# Changing a minibinder against an L7Ae-like protein, side chain by side chain

The starting design was a 63-residue helical minibinder set against the ribosomal protein L7Ae-like RNA K-turn-binding protein of Negativicoccus succinicivorans.

Target sequence: MNLERALSLLGIAQRSGNVISGSDTLIKTLRNGDGELLIIAADCARNNREKLVHLAEREQIDYCFAATATELGDAIGKARRVAVLIMDRGLARAVRERLDE

Starting binder: MEKLNSIEGMQIAYRIVSILLRSGRLNEETLKELLKVAEKRFSKRNAEIVRIMAIADMKEKKQ

Here is the predicted structure of the unmutated complex.
Amino acid sequence: MNLERALSLLGIAQRSGNVISGSDTLIKTLRNGDGELLIIAADCARNNREKLVHLAEREQIDYCFAATATELGDAIGKARRVAVLIMDRGLARAVRERLDE
Amino acid sequence: MEKLNSIEGMQIAYRIVSILLRSGRLNEETLKELLKVAEKRFSKRNAEIVRIMAIADMKEKKQ
Repeated sequence: MNLERALSLLGIAQRSGNVISGSDTLIKTLRNGDGELLIIAADCARNNREKLVHLAEREQIDYCFAATATELGDAIGKARRVAVLIMDRGLARAVRERLDE
Repeated sequence: MEKLNSIEGMQIAYRIVSILLRSGRLNEETLKELLKVAEKRFSKRNAEIVRIMAIADMKEKKQ
């Protein structure tokens, strides 16, 4: 896993308008079946994590566990974020590749 | 035998942690065993992510 490069790409995705990170908006987006990669922080609370995994699996949206909530927030220039959703297929693929290194 | 990639490995670790938590078996001893496996199968950083996830779940169980 090359987390530093993955987080840098996440920052690029955020700056290009391709990241959803607000809890209510993120859940609504997943329920619509939208999104290319859901990144869930390792320290996300269990009940919230289970809800997010359930939605992603039901809607067949790729998901992974990487980073802490602090690291995810820092990468997108915000406070702690327990989850982020990449909306662009190409950027999602690039992030997946770095996480799988 | 093929080695699991980082994303697949983390999903499996999530399932294992969830099973241990729901069965009341997530404790210091079983955490040590999980981390030994994680250190053999994953990078140092990914094993730390497994540790963070398991510790967070143990804290929620304890109140």

All structures here were modelled, and every gain, loss or tie in binding was computed rather than measured.

The binder met the target mainly through helices 1 and 3. On helix 1, Ile7 sat against the target's Cys64, Arg96, Leu99 and Asp100, Gln11 hydrogen-bonded to the backbone of target Tyr63, and Tyr14 lay across target Arg49, Val53 and Phe65. On helix 3, Ile49 and Ile52 covered target Ala42, while Met53 met target Phe65. Salt bridges joined binder Arg15, Arg45 and Asp57 to target Glu57, Glu71 and Arg49, respectively.

Each mutant was made from, and compared with, the best design up to that point, called the baseline.

## 1. A56T

A56T increased predicted affinity by a large margin and became the baseline. On binder helix 3, Ala56 had only grazed the target's Asp43, whereas threonine rested firmly against it. The larger, branched side chain probably filled spare room next to that loop, with a hydroxyl suited to polar surroundings.

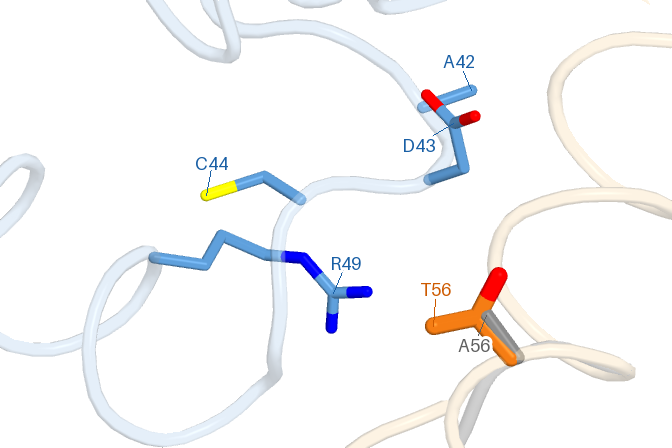
A56T near target Ala42, Asp43, Cys44 and Arg49, with the old side chain gray, the new one orange and target residues blue. In every panel, a dashed line is a polar contact in that particular model; only those that persist from model to model count as bonds in the text.

## 2. Q11K + R22Q + E60K

Q11K + R22Q + E60K scored level with the baseline in silico and was not kept. Binder Lys11 preserved the hydrogen bond to target Tyr63 and added a salt bridge to target Asp62. Gln22 gave up the arginine's salt bridge to target Glu50, but also its closeness to the like-charged target Arg46. Lys60 lost the glutamate's hold on target Ala45 and Arg46. Gains and losses may have cancelled.

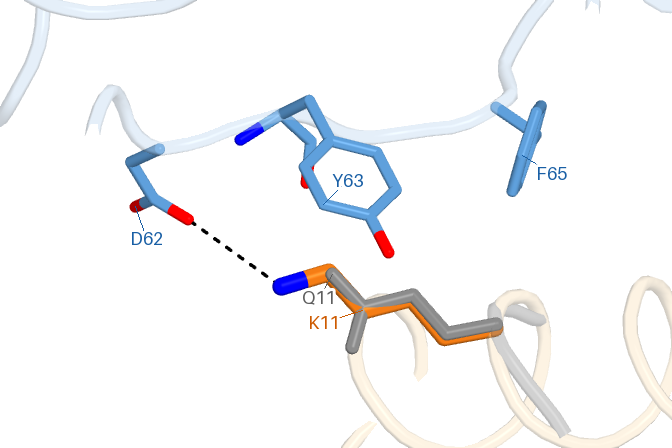
Q11K beside target Asp62, Tyr63 and Phe65.

## 3. Q11R + N46Q

Q11R + N46Q left predicted affinity essentially unchanged, so the baseline stood. Like lysine, arginine at binder position 11 paired with target Asp62 while maintaining the Tyr63 contacts. Binder Gln46 touched target Met1, as asparagine had. The extra salt bridge again came without a net benefit, perhaps because water competes well for such charges.

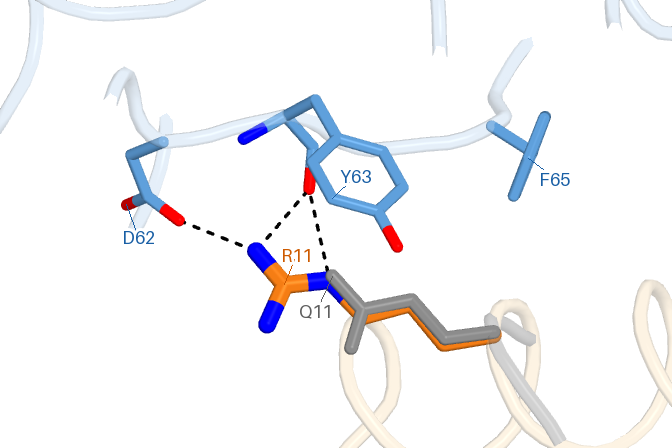
Q11R with target Asp62, Tyr63 and Phe65.

## 4. R45N + I52R

R45N + I52R was predicted to be severely damaging and was dropped. On helix 3, the short Asn45 lost the arginine's contact with target Leu3 and its salt bridge to target Glu71. Binder Arg52 still met target Ala42 but exchanged Asp43 for Thr68. A long, charged side chain may be a poor substitute for compact isoleucine over that loop, though either change could have been responsible.

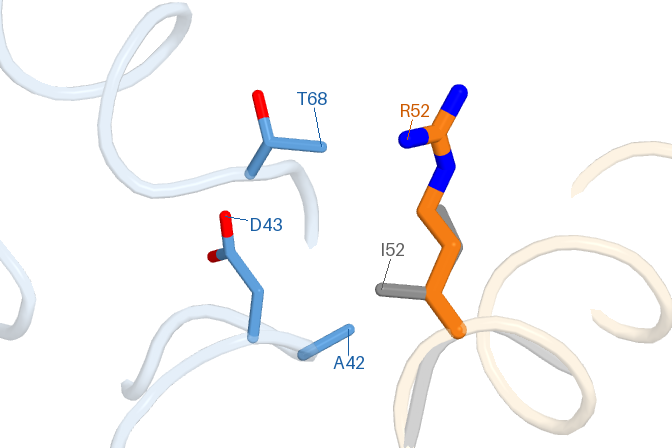
I52R among target Ala42, Asp43 and Thr68.

## 5. R22T

R22T was predicted to be tolerated, with no gain to carry forward. Arg22, on binder helix 1, had been attracted to target Glu50 while lying close to the positive target Arg46. Threonine removed both interactions and only brushed that arginine, which suggests they had roughly offset each other.

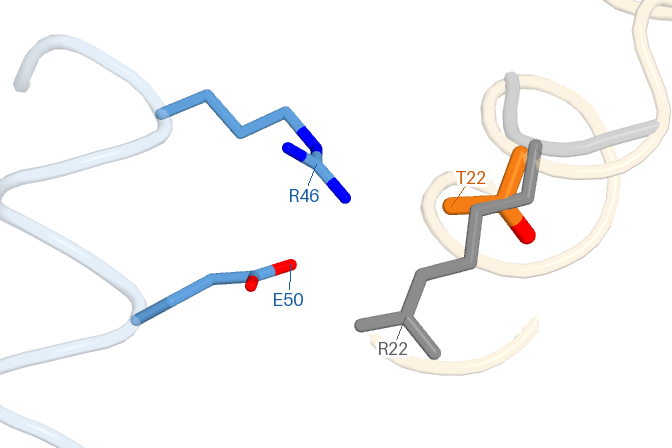
R22T next to target Arg46 and Glu50.

## 6. R22H

R22H also performed on a par with the baseline in silico, and arginine stayed. Histidine replaced the salt bridge to target Glu50 with a hydrogen bond and avoided the like-charge pairing with target Arg46. Binder position 22 appeared to accept quite different polar side chains.

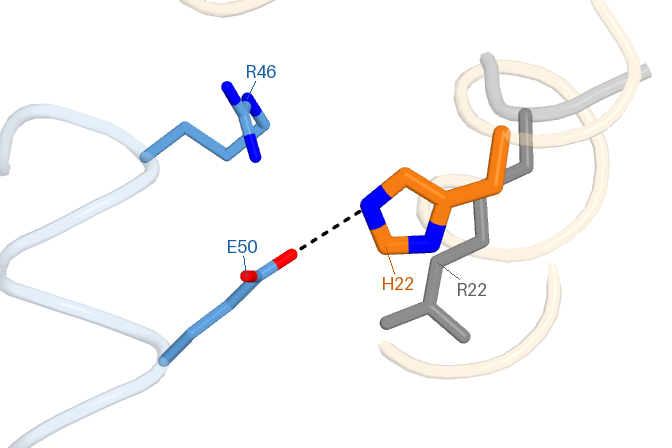
R22H next to target Arg46 and Glu50.

## 7. Y14L

Y14L sharply decreased predicted affinity and was discarded. The tyrosine on binder helix 1 had spanned the target's helical Arg49 and Val53 and its strand residue Phe65. Leucine reached only Phe65. Hydrophobicity alone was evidently insufficient, and the lost reach toward the target helix probably mattered.

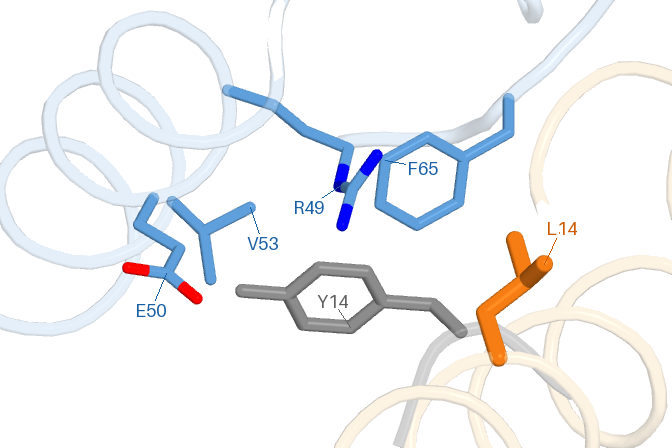
Y14L facing target Arg49, Glu50, Val53 and Phe65.

## 8. I7A + R22H + I52V

I7A + R22H + I52V scored far below the baseline in silico and was set aside. Of the isoleucine's partners, binder Ala7 retained only target Arg96, losing Cys64, Leu99 and Asp100, including the backbone hydrogen bond. Binder Val52 still contacted target Ala42 and Asp43, and R22H had been neutral alone. That made the loss of nonpolar bulk at position 7 the likeliest cause, although it was not tested separately.

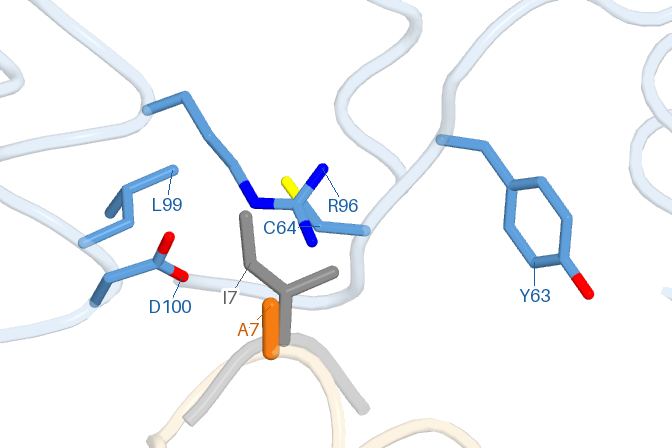
I7A amid target Tyr63, Cys64, Arg96, Leu99 and Asp100.

## 9. Y14Q + I49V + D57A

Y14Q + I49V + D57A held predicted affinity about steady and was not adopted. Binder Gln14 lay against target Arg49 and Phe65 and hydrogen-bonded to that arginine. Val49 made only faint contacts around target Ala42 and Ala67, and Ala57 forfeited the aspartate's salt bridge to target Arg49. Unlike leucine, glutamine kept position 14 engaged with the arginine, which may explain why the ring could be spared in this combination.

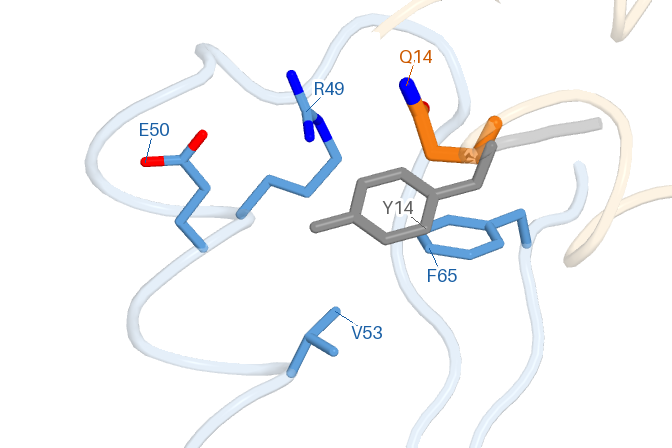
Y14Q facing target Arg49, Glu50, Val53 and Phe65.

## 10. Q11T + R45L + I49S

Q11T + R45L + I49S underperformed badly in silico, leaving the baseline in place. Binder Thr11 no longer hydrogen-bonded to the backbone of target Tyr63, presumably being too short. Leu45 kept the contact with target Leu3 but could not pair with Glu71. Small, polar Ser49 hardly reached target Ala42 and Ala67. Both binding helices lost contacts, so the blame could not be assigned to one change.

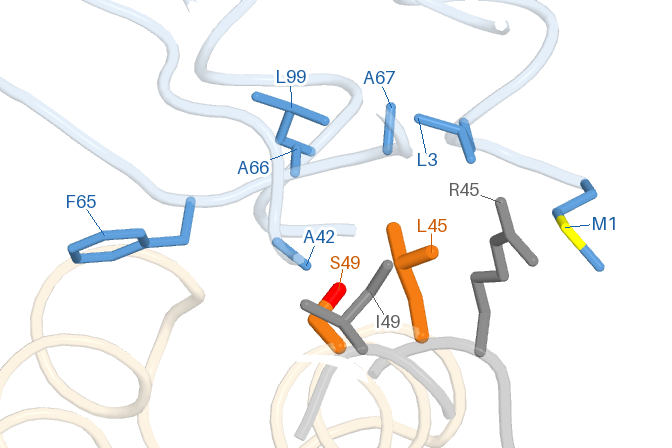
R45L and I49S near target Met1, Leu3, Ala42, Phe65 and Ala67.

## 11. S6P + M10L + E48R

S6P + M10L + E48R was predicted to be advantageous and became the new baseline. Binder Ser6 had only skimmed the target's two ends, whereas Pro6 settled against target Asp100. Proline often suits the start of a helix and may have steadied helix 1. Leu10 preserved the methionine's contact with target Phe65. On helix 3, Arg48 formed a salt bridge to target Glu71, while binder Arg45 let go of both Glu71 and Leu3. The individual contributions remained unresolved.

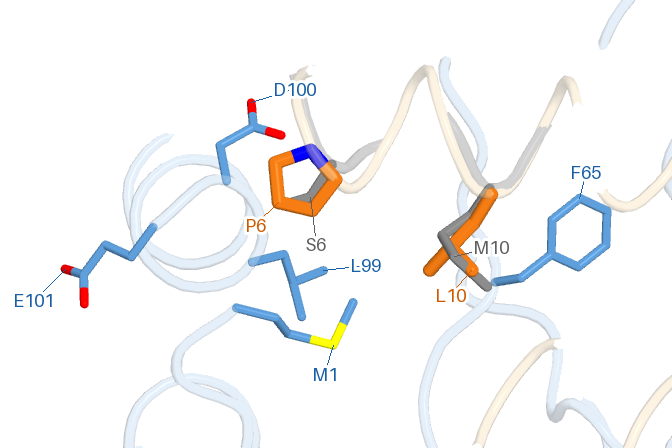
S6P and M10L with target Met1, Phe65, Leu99, Asp100 and Glu101.

## 12. N46H

N46H increased predicted affinity and was carried forward. Binder Asn46 had touched target Met1, yet histidine made no lasting contact in this model. Its neighbors on helix 3 shifted instead: Arg45 picked up target Met1 and Leu3, and Ile49 moved from target Ala42 and Ala67 to Met1. The benefit may have come from that rearrangement, since the histidine's own contacts did not explain it.

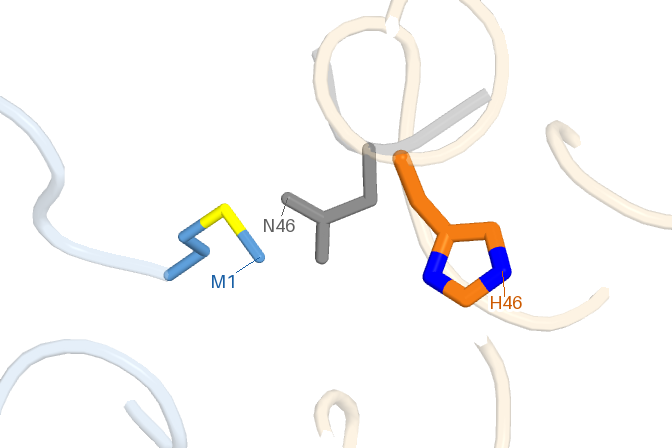
N46H near target Met1.

## 13. I52G

I52G caused a large decrease in predicted affinity and was rejected. Binder Ile52 had covered target Ala42 and Asp43, while glycine scarcely touched Ala42. Binder Met53 gained a contact with that alanine, apparently without compensating. Glycine probably left a gap over the loop, and its flexibility may also have weakened helix 3.

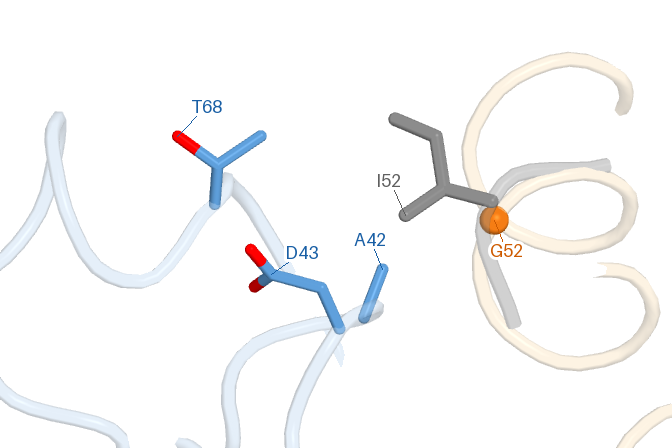
I52G by target Ala42, Asp43 and Thr68.

## 14. N5M + A38V

N5M + A38V outperformed the baseline in silico and replaced it. Met5, in the loop before binder helix 1, leaned on target Asp100 as asparagine had. Position 38, on helix 2, stayed clear of the target with either side chain. Elsewhere, binder His46 gained target Met1 and Met53 gained target Ala42. A subtle adjustment of the binder's fold was possible, but the contacts at the changed positions offered no clear reason.

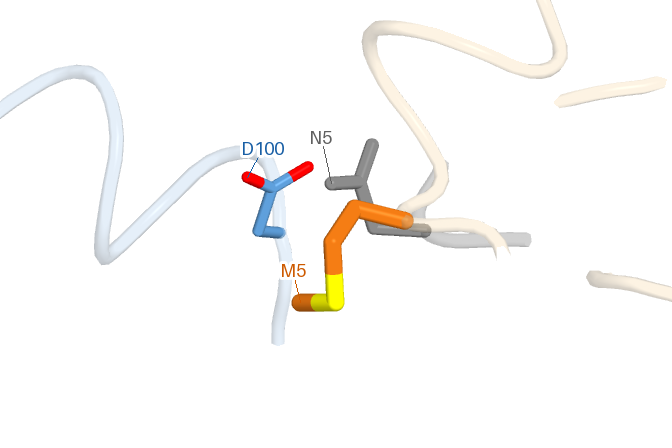
N5M beside target Asp100.

## 15. Y14A + I49V

Y14A + I49V was predicted to be highly damaging and was not retained. Binder Ala14 lost the tyrosine's contacts with target Arg49, Val53 and Phe65. Val49 kept target Phe65 and traded Met1 for Ala42. The whole binder shifted, pulling its Met5 and Pro6 off target Asp100. Since I49V had appeared in a tolerated mutant, the emptied position 14 was the stronger suspect.

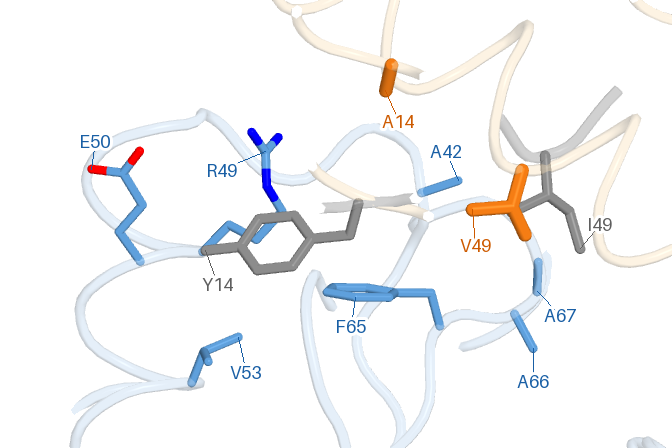
I49V and Y14A with target Ala42, Arg49, Val53, Phe65 and Ala67.

## 16. P6K + M53W + E60W

P6K + M53W + E60W scored far below the baseline in silico and was abandoned. The binder could not be placed reliably, so its new contacts were unknown. In the baseline, binder Pro6 had met target Asp100, Glu60 had bonded to the backbone of target Arg46, and Met53 had fitted among target Ala42, Arg49 and Phe65. Tryptophan might have overfilled that last space, but this was only a guess.

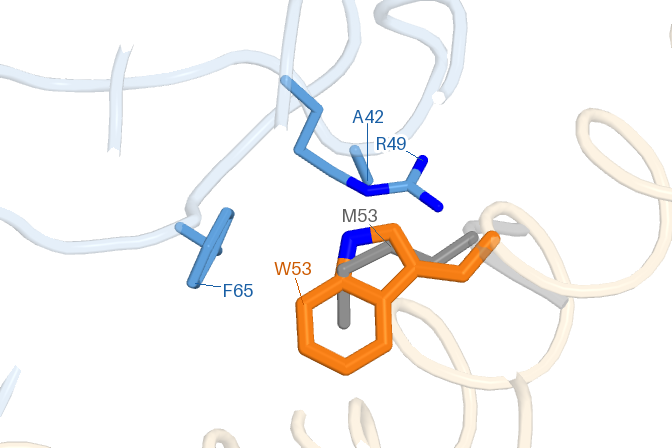
M53W with target Ala42, Arg49 and Phe65.

## 17. S18D + I49V

S18D + I49V made no appreciable difference to predicted affinity, and the baseline remained. On binder helix 1, Asp18 formed a salt bridge to target Arg46 where serine had been unengaged, but it also approached the negative target Glu50. This mirrored the mixed charges around binder position 22. Val49 held target Phe65 while losing Met1, again suggesting that a slightly smaller hydrophobic residue could serve there.

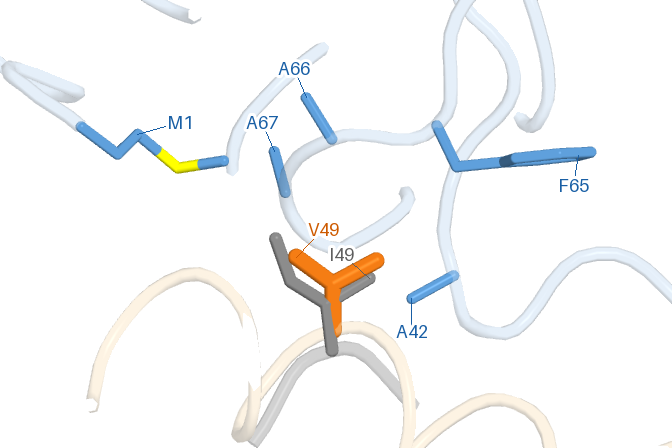
I49V near target Met1, Ala42, Phe65, Ala66 and Ala67.

## What the predictions favor

The best design was mutant 14, carrying N5M + S6P + M10L + A38V + N46H + E48R + A56T. Its predicted affinity was far above that of the start, and its interface was modelled with confidence.

Final binder: MEKLMPIEGLQIAYRIVSILLRSGRLNEETLKELLKVVEKRFSKRHARIVRIMAITDMKEKKQ

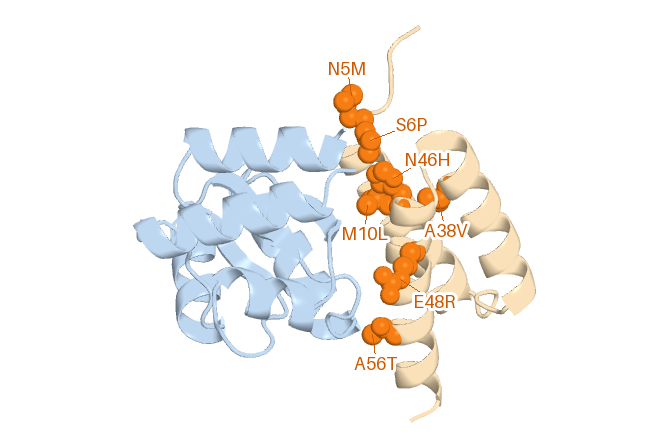
The final complex, with the target pale blue, the binder pale orange and side chains differing from the start as orange spheres.

On binder helix 1, the predictions favored Ile7 against target Cys64 and Leu99, and a long polar residue at position 11 that could bond to the backbone of target Tyr63. Position 14 appeared to need a side chain reaching both target Arg49 and Phe65. Tyrosine did so, as did glutamine in one combination.

On binder helix 3, they favored branched hydrophobic residues at positions 49 and 52, and retained Met53 by target Phe65. Thr56 against target Asp43 gave the largest isolated gain, and His46 also helped. Met5, Pro6, Leu10, Val38 and Arg48 earned support only in groups.

The clearest things to avoid were leucine at binder position 14 and glycine at 52. Alanine at 7 or 14, serine at 49, arginine at 52 and tryptophan at 53 were suspect from combined changes. New salt bridges to target Asp62 or Arg46 came with no net predicted gain, so the models favored close shape fit over added charge at those sites.